# Mutating an antibody Fv against iron transporter FeoA

The target is iron transporter FeoA: MPNNVCLLSDLTPGDSAIITSISEEAPDAVRRRLNDLGFAPGTPITMTRRAPMGDPSMFRLRDYNICLRKSEAQQLHVTTPTSP

The starting Fv, numbered sequentially along each chain: VH: DVQLQESGPSLVKPSQTLSLTCSVTGDSVSDNVWSWIRKFPGNRLEYMGYVFYNGKTYYNPSLKSRISITRDTSKNQYYLDLNSVTTEDTATYYCANHPFEYWGQGTLVTVSA VL: DIVLTQSPATLSVTPGNSVSLSCRASQSVIKMLHWYQQKSHESPRLLIKYASTLQSGIPSRFSGSGSGTDFTLSINSVETEDFGMYFCQQLLVFPYTFGGGTKLEIK

Predicted complex (target, then binder):
């Protein structure tokens, strides 16, 4: 993977990123759910907060927020919105 | 149904600040990521920068310190300020969403004494 | 910055024939590449997103392929409204640079 690509699960509150892909190793049910929730290539997202126990994390997409567990978020590759 | 419209002066003198407005209809400025792009004479396109949902901005290093992108959610507009312009900043300026499905018509800005 | 090199610079074609336009990136952009059409005095029009996904409302005669560094836009049976400029853009590494364009013109 290019140096500027990381996992959605790597973000911390306040971080922004753009989805590049869903892992090819993702189970089919997880892949379909992530697509249905709007985590498709090119989607801008912001990580807003993490639950007190450390999981799940909340992400802003357009006009709504979605919570993902680490096992789901780690299936998403993202690129940062800044120059390397 | 999303529409974008650039507005602002068509002529700016060197050393002044170029200021443009993008008016957005059919979507809320807070619910998308918004960009400025310009096209120079000779068909060269340059990505200038964008503003994210939480108001954070990210700028092309080539425009470092000269560029500012802001927004006004109550007017449903976002803005470009480009300081200390030279004739090399003459271009057609476009506003667009990310991921670039919607573009404004473009506005030609000429920088000339 | 990632440099995108488009070829040919100009492509002359008789309507009804098919063409392919090339975009080559200086380093891998995976599939994070868009194709645009821009006619005189108009804004860019998104045709293909993420290398191969046809944008809603774009005729199916347009298609895209490729990954990594080599990308192709194909137009089957070119129509008169297809003449104009075509640009590629990478969306992996900020700033999201554009290619220099290919002019498609009537032969």

All structures and binding effects here are computed predictions, not measurements.

## Heavy P99R and light I30T

Q: Do heavy P99R and light I30T weaken predicted binding?

A: Yes, greatly. Heavy P99 in CDR-H3 grazes target G42, and light I30 in CDR-L1 rests against target P2. The mutant cannot be placed reliably on FeoA, so contacts cannot show which mutation is responsible. The starting Fv remains the working design.

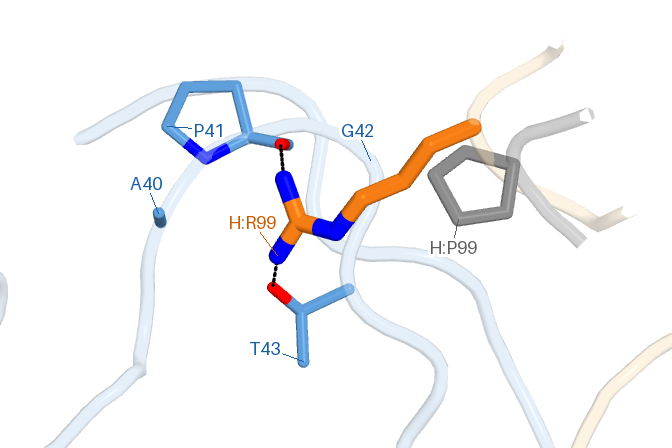
Heavy P99R near target P41 and G42, with the old side chain gray, the new one orange and target residues blue. Throughout, dashed lines are the polar contacts of just the one model drawn; some don't hold up in repeat predictions, and the text doesn't count them.

## Heavy Y58R and light M32Y

Q: Is a design with heavy Y58R and light M32Y expected to keep, gain or lose binding?

A: It is likely to lose a great deal. Heavy Y58 in CDR-H2 lies against target P81 and T82, while light M32 in CDR-L1 meets target T20. No dependable complex emerges after the change. The added charge, the bulkier ring or both may be responsible, and neither mutation is kept.

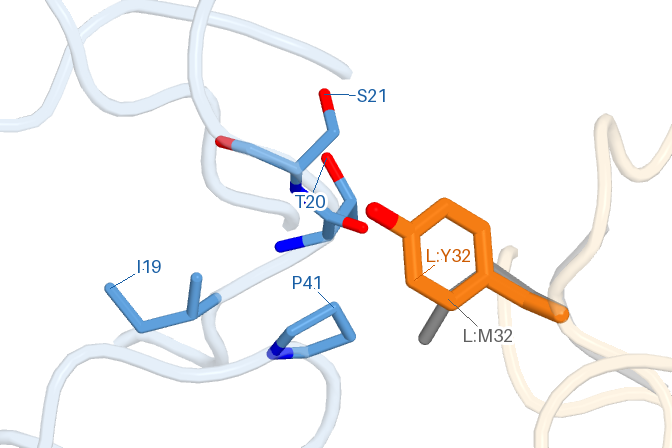
Light M32Y, overlaid on the earlier pose, near target I19, T20 and S21.

## Light L92T and F94T

Q: Would you expect light L92T and F94T to loosen the antibody's hold?

A: Yes, the modelled hold loosens sharply. In CDR-L3, light L92 touches target P2 and forms backbone hydrogen bonds with N4 and T79. Light F94 covers target P81 through S83, with a backbone bond to S83.

Afterwards, light T92 only brushes target T20 and T79, and light T94 has no lasting contact. Heavy-chain contacts rearrange without compensating. The small polar threonines probably cannot seat this loop, and the pair is dropped.

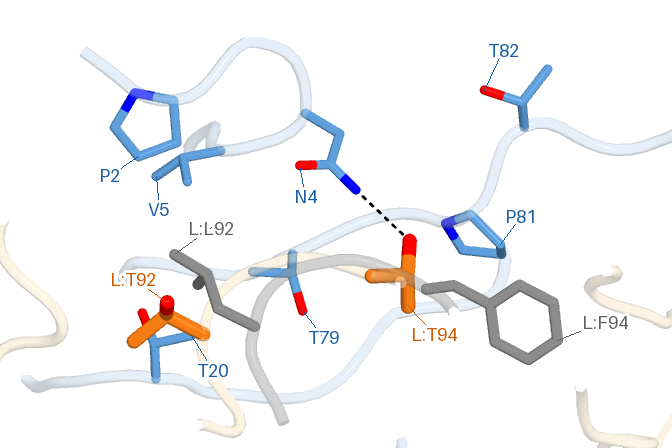
Light L92T and F94T near target P2, N4, T20, T79, P81 and T82.

## Light Y96I

Q: Does light Y96I weaken predicted binding?

A: Yes, it does. This CDR-L3 tyrosine skims target I18, T80 and P81, whereas isoleucine makes no stable contact. Heavy Y58 also shifts from target T82 to S16, suggesting that the lost ring helps position its neighbours. The tyrosine stays.

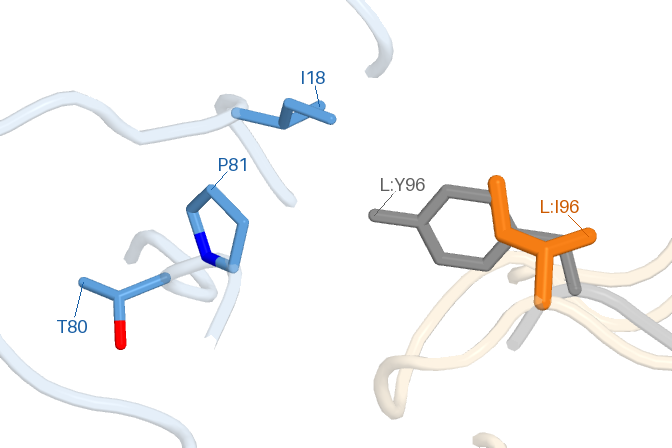
Light Y96I near target I18, T80 and P81.

## Heavy Y53D

Q: Should heavy Y53D keep, gain or lose binding?

A: It is likely to lose binding. Heavy Y53 in CDR-H2 nestles against target P44, I45 and R60 through R62, hydrogen bonding to the backbones of P44 and R62. Aspartate trades all this for a salt bridge with target R60. The charge pair apparently cannot replace a broadly fitted ring, so the mutation is discarded.

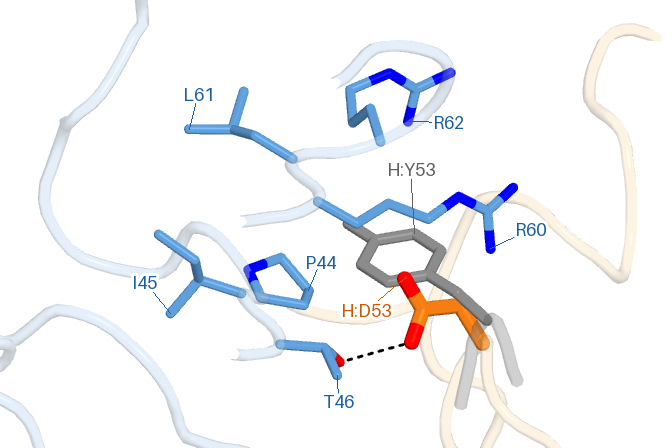
Heavy Y53D near target P44, I45, R60, L61 and R62.

## Heavy N32G

Q: Would you expect heavy N32G to loosen the hold on FeoA?

A: Yes, the predicted hold loosens. Heavy N32 in CDR-H1 only just reaches target R62, and glycine loses that touch. Contacts explain little here, since heavy Y58 and light L92 actually gain some. Glycine may make the loop too flexible, and it is not adopted.

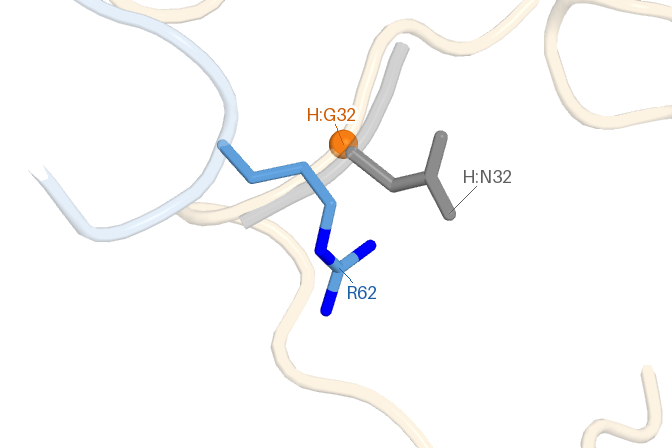
Heavy N32G near target R62.

## Light V93F

Q: Does light V93F weaken binding?

A: No, predicted binding looks unaffected. Valine in CDR-L3 contacts target P84, and phenylalanine also reaches P2 and N4. Heavy Y58 gains a hydrogen bond to target S16. The extra contact brings no clear benefit, so the working design keeps valine.

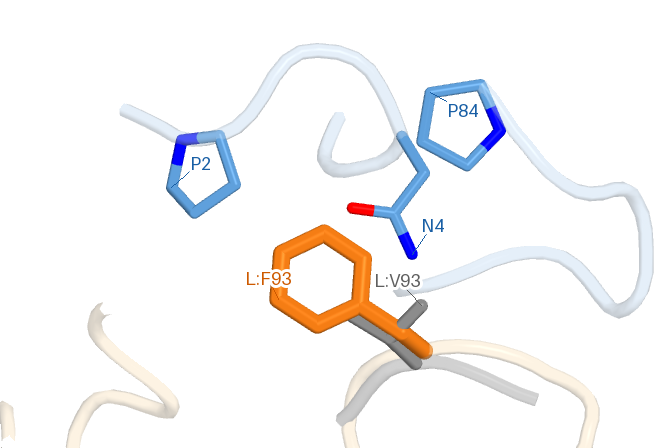
Light V93F near target P2, N4 and P84.

## Heavy F52Y

Q: Is heavy F52Y expected to keep, gain or lose binding?

A: A large loss is predicted. Heavy F52 in CDR-H2 sits among target S16, I18, P44 and P81, a mostly nonpolar patch. The tyrosine design has no trustworthy placement and is set aside. Its hydroxyl might be buried without a hydrogen-bond partner.

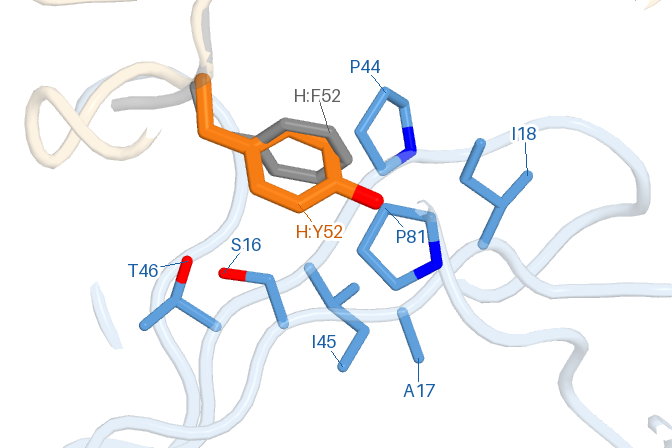
Heavy F52Y, overlaid on the earlier pose, near target S16, I18, P44 and P81.

## Heavy Y58K

Q: Would you expect heavy Y58K to loosen the antibody's grip?

A: Yes, the computed grip is far looser. Tyrosine offers target P81 and T82 a flat face, while lysine yields no convincing complex. Together with the design containing heavy Y58R, this suggests that a flexible positive side chain is a poor substitute for a ring against proline. Tyrosine is retained.

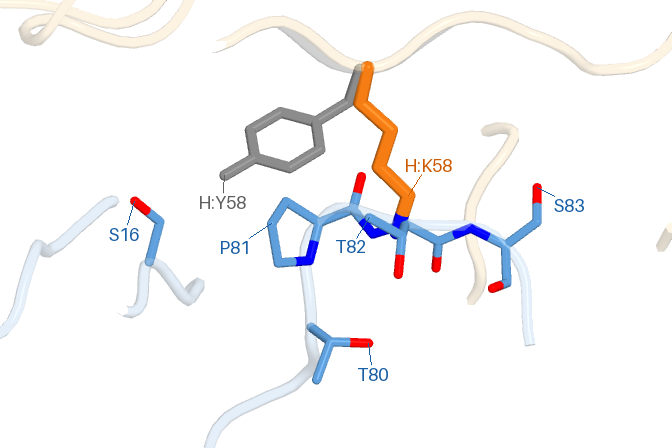
Heavy Y58K, overlaid on the earlier pose, near target S16, P81 and T82.

## Light P95H

Q: Does light P95H weaken predicted binding?

A: Yes, it does. Light P95 grazes target S83, and histidine finds no steady partner. Heavy Y58 slips from target T82 to S16, although heavy H98 gains a bond to the backbone of target G42. Proline may matter mainly by shaping CDR-L3, and it stays.

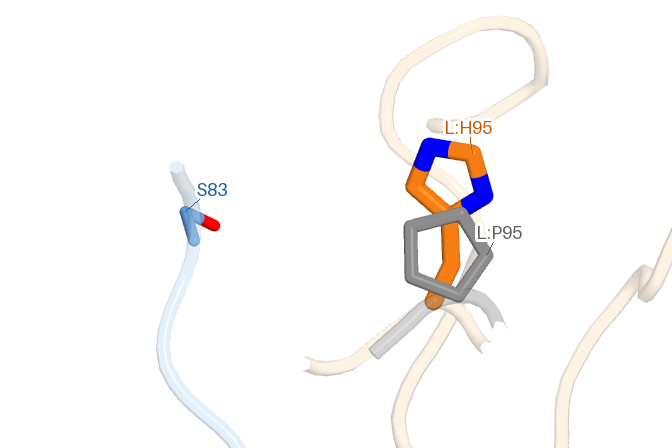
Light P95H near target S83.

## Heavy D27S and F52W

Q: Should heavy D27S with heavy F52W keep, gain or lose binding?

A: The pair is likely to gain binding. Serine removes the CDR-H1 salt bridge from heavy D27 to target R62. Tryptophan preserves the contacts of heavy F52 with target S16, I18, P44 and P81 and adds A17, while heavy Y53 leaves target I45.

The larger ring plausibly fills this patch without tyrosine's protruding hydroxyl, but neither mutation is tested alone. Both enter the working design.

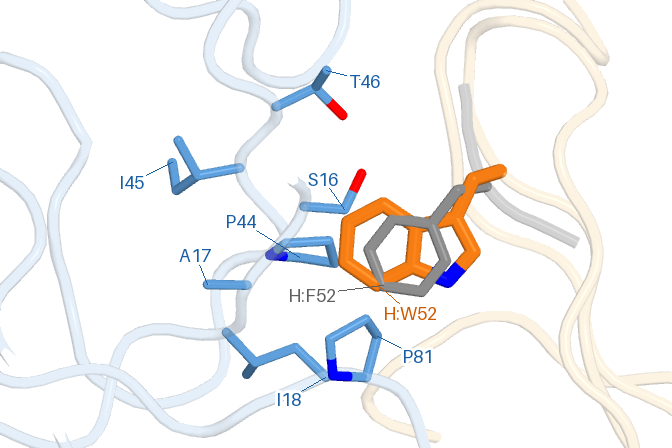
Heavy F52W near target S16, A17, I18, P44 and P81.

## Heavy S30T and light P95V

Q: Would you expect heavy S30T and light P95V to loosen the hold?

A: No, the predicted hold is about the same. Heavy T30 in CDR-H1 keeps serine's backbone hydrogen bond to target R60, and light V95 skims target S83 as proline does. Given the histidine result, compactness at light 95 may matter more than proline itself. Neither mutation is carried forward.

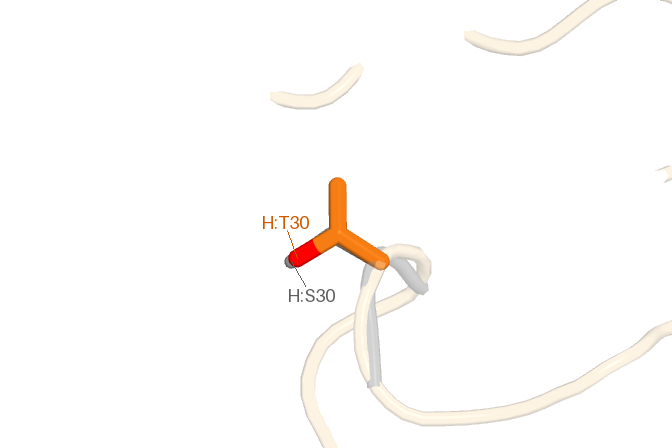
Heavy S30T, with no target residue close enough to be drawn.

## Light M32A

Q: Does light M32A weaken predicted binding?

A: Yes, severely. Alanine loses methionine's packing against target T20, and light L92 also loses target P2. The long, pliable side chain seems to fill space and support neighbouring contacts. Methionine remains.

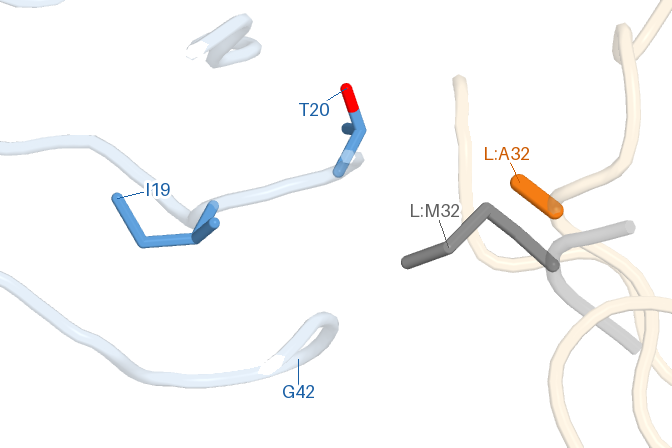
Light M32A near target I19, T20 and G42.

## Heavy D31F

Q: Is heavy D31F expected to keep, gain or lose binding?

A: It is likely to lose heavily. Heavy D31 in CDR-H1 forms a salt bridge with target R60 while lying against the like-charged target D63. Phenylalanine gives no reliable bound structure and is rejected. Lost charge or nonpolar bulk in this charged patch could be the cause.

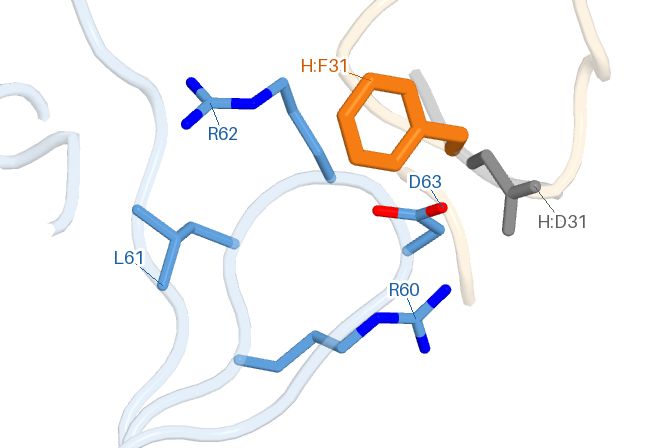
Heavy D31F, overlaid on the earlier pose, near target R60, R62 and D63.

## Heavy D31G

Q: Would you expect heavy D31G to loosen the hold?

A: No, the modelled hold is essentially unchanged. Glycine merely brushes target R60, R62 and D63, so losing attraction to R60 may be offset by relieving repulsion from D63. That makes bulk the likelier problem with phenylalanine. The working design keeps aspartate.

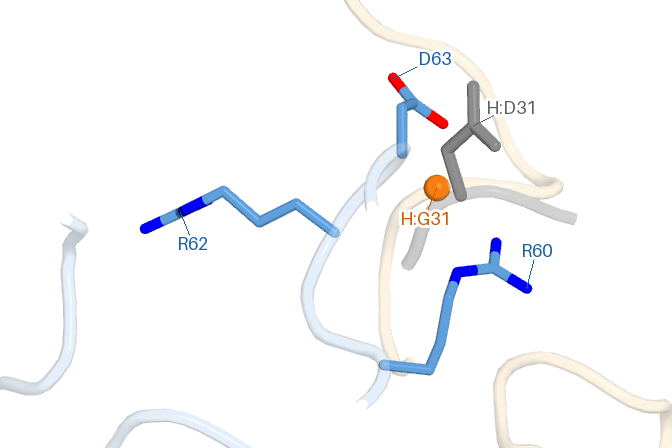
Heavy D31G near target R60, R62 and D63.

## Light Y50F

Q: Does light Y50F weaken binding?

A: No, it is predicted to strengthen it. In the working design, light Y50 in CDR-L2 rests on target P41 and G42 and hydrogen bonds to the P41 backbone. Phenylalanine keeps the packing without the bond, and heavy P99 now settles against target G42. Removing the hydroxyl may let the surfaces fit more closely. The mutation joins the working design.

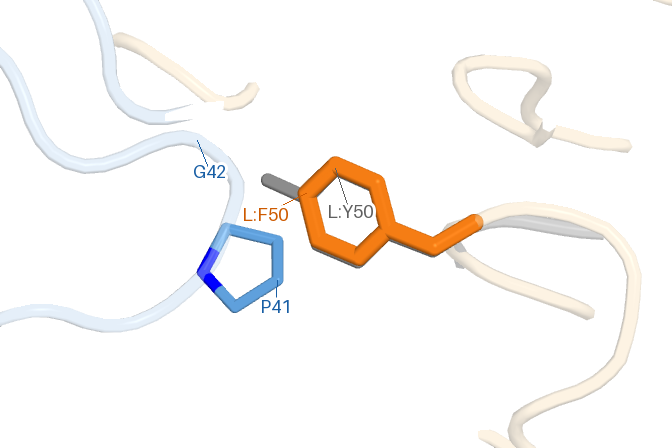
Light Y50F near target P41 and G42.

## Light M32N and L92E

Q: Should light M32N with light L92E keep, gain or lose binding?

A: A steep loss is expected. Light M32 contacts target T20, while light L92 lies against target P2 and T79 and makes backbone bonds with N4 and T79. The mutant has no credible docked arrangement. Polar replacements probably suit these packing roles poorly, though their effects cannot be separated. Both are dropped.

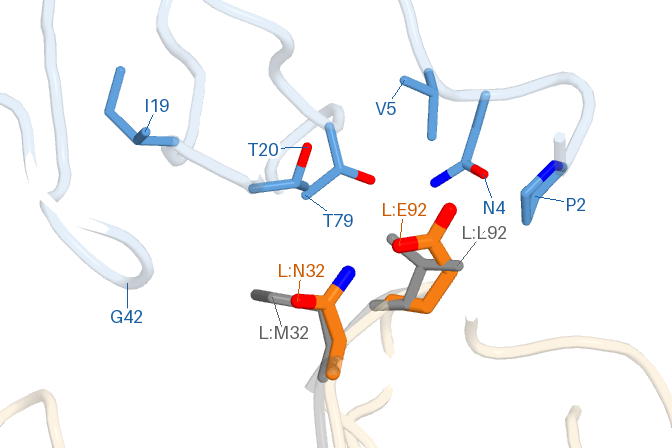
Light M32N and L92E, overlaid on the earlier pose, near target P2, N4, T20 and T79.

## Heavy Y50T and light F94I

Q: Would you expect heavy Y50T and light F94I to loosen the hold?

A: Yes, the predicted hold loosens. Heavy Y50 in CDR-H2 presses on target P81 and bonds to its backbone, and threonine does neither. Light I94 keeps target P81 but loses T82 and the backbone bond to S83. Light L92 also loses its bond to target T79.

Gains by heavy Y53 and Y58 do not compensate. This stretch of FeoA appears to favor one or both rings, so both stay.

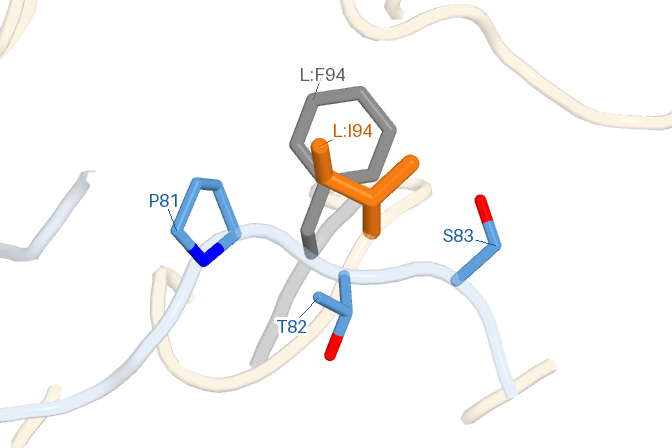
Light F94I near target P81, T82 and S83.

## What FeoA wants from a binder

The best design carries heavy D27S, heavy F52W and light Y50F. Its interface is modelled with confidence, and its predicted binding is far better than that of the starting Fv.

Its sequence: VH: DVQLQESGPSLVKPSQTLSLTCSVTGSSVSDNVWSWIRKFPGNRLEYMGYVWYNGKTYYNPSLKSRISITRDTSKNQYYLDLNSVTTEDTATYYCANHPFEYWGQGTLVTVSA VL: DIVLTQSPATLSVTPGNSVSLSCRASQSVIKMLHWYQQKSHESPRLLIKFASTLQSGIPSRFSGSGSGTDFTLSINSVETEDFGMYFCQQLLVFPYTFGGGTKLEIK

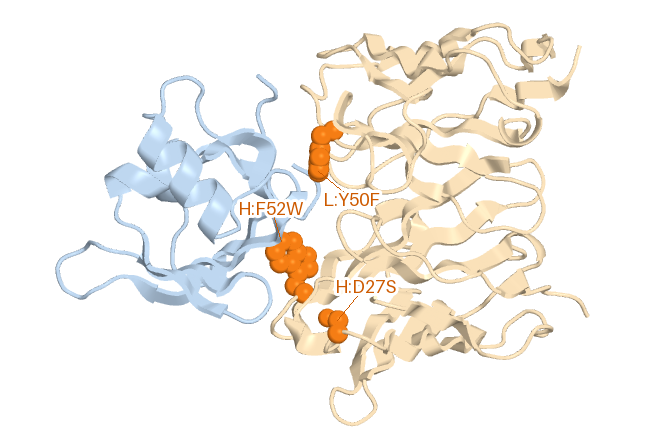
The whole final complex, with the target pale blue, the binder pale orange and side chains that differ from the start as orange spheres.

The predictions favor an aromatic CDR-H2. The best design puts tryptophan at heavy 52 against target S16 through I18, P44 and P81, with tyrosines at heavy 53 beside target P44 and R60 through R62, and at heavy 50 and 58 against target P81.

On the light chain, they favor phenylalanine at 50 over target P41 and G42, and methionine at 32 against target T20. Light L92 and F94, changed only in pairs, combine nonpolar packing with backbone hydrogen bonds. Heavy N32, light Y96 and a compact residue at light 95 seem useful despite scant contact.

The salt bridges from heavy 27 and 31 look dispensable. The predictions argue against replacing heavy Y53 or Y58 with the charged residues tried, adding a hydroxyl to the phenyl ring at heavy 52, shortening light M32, or placing a bulky ring at heavy 31.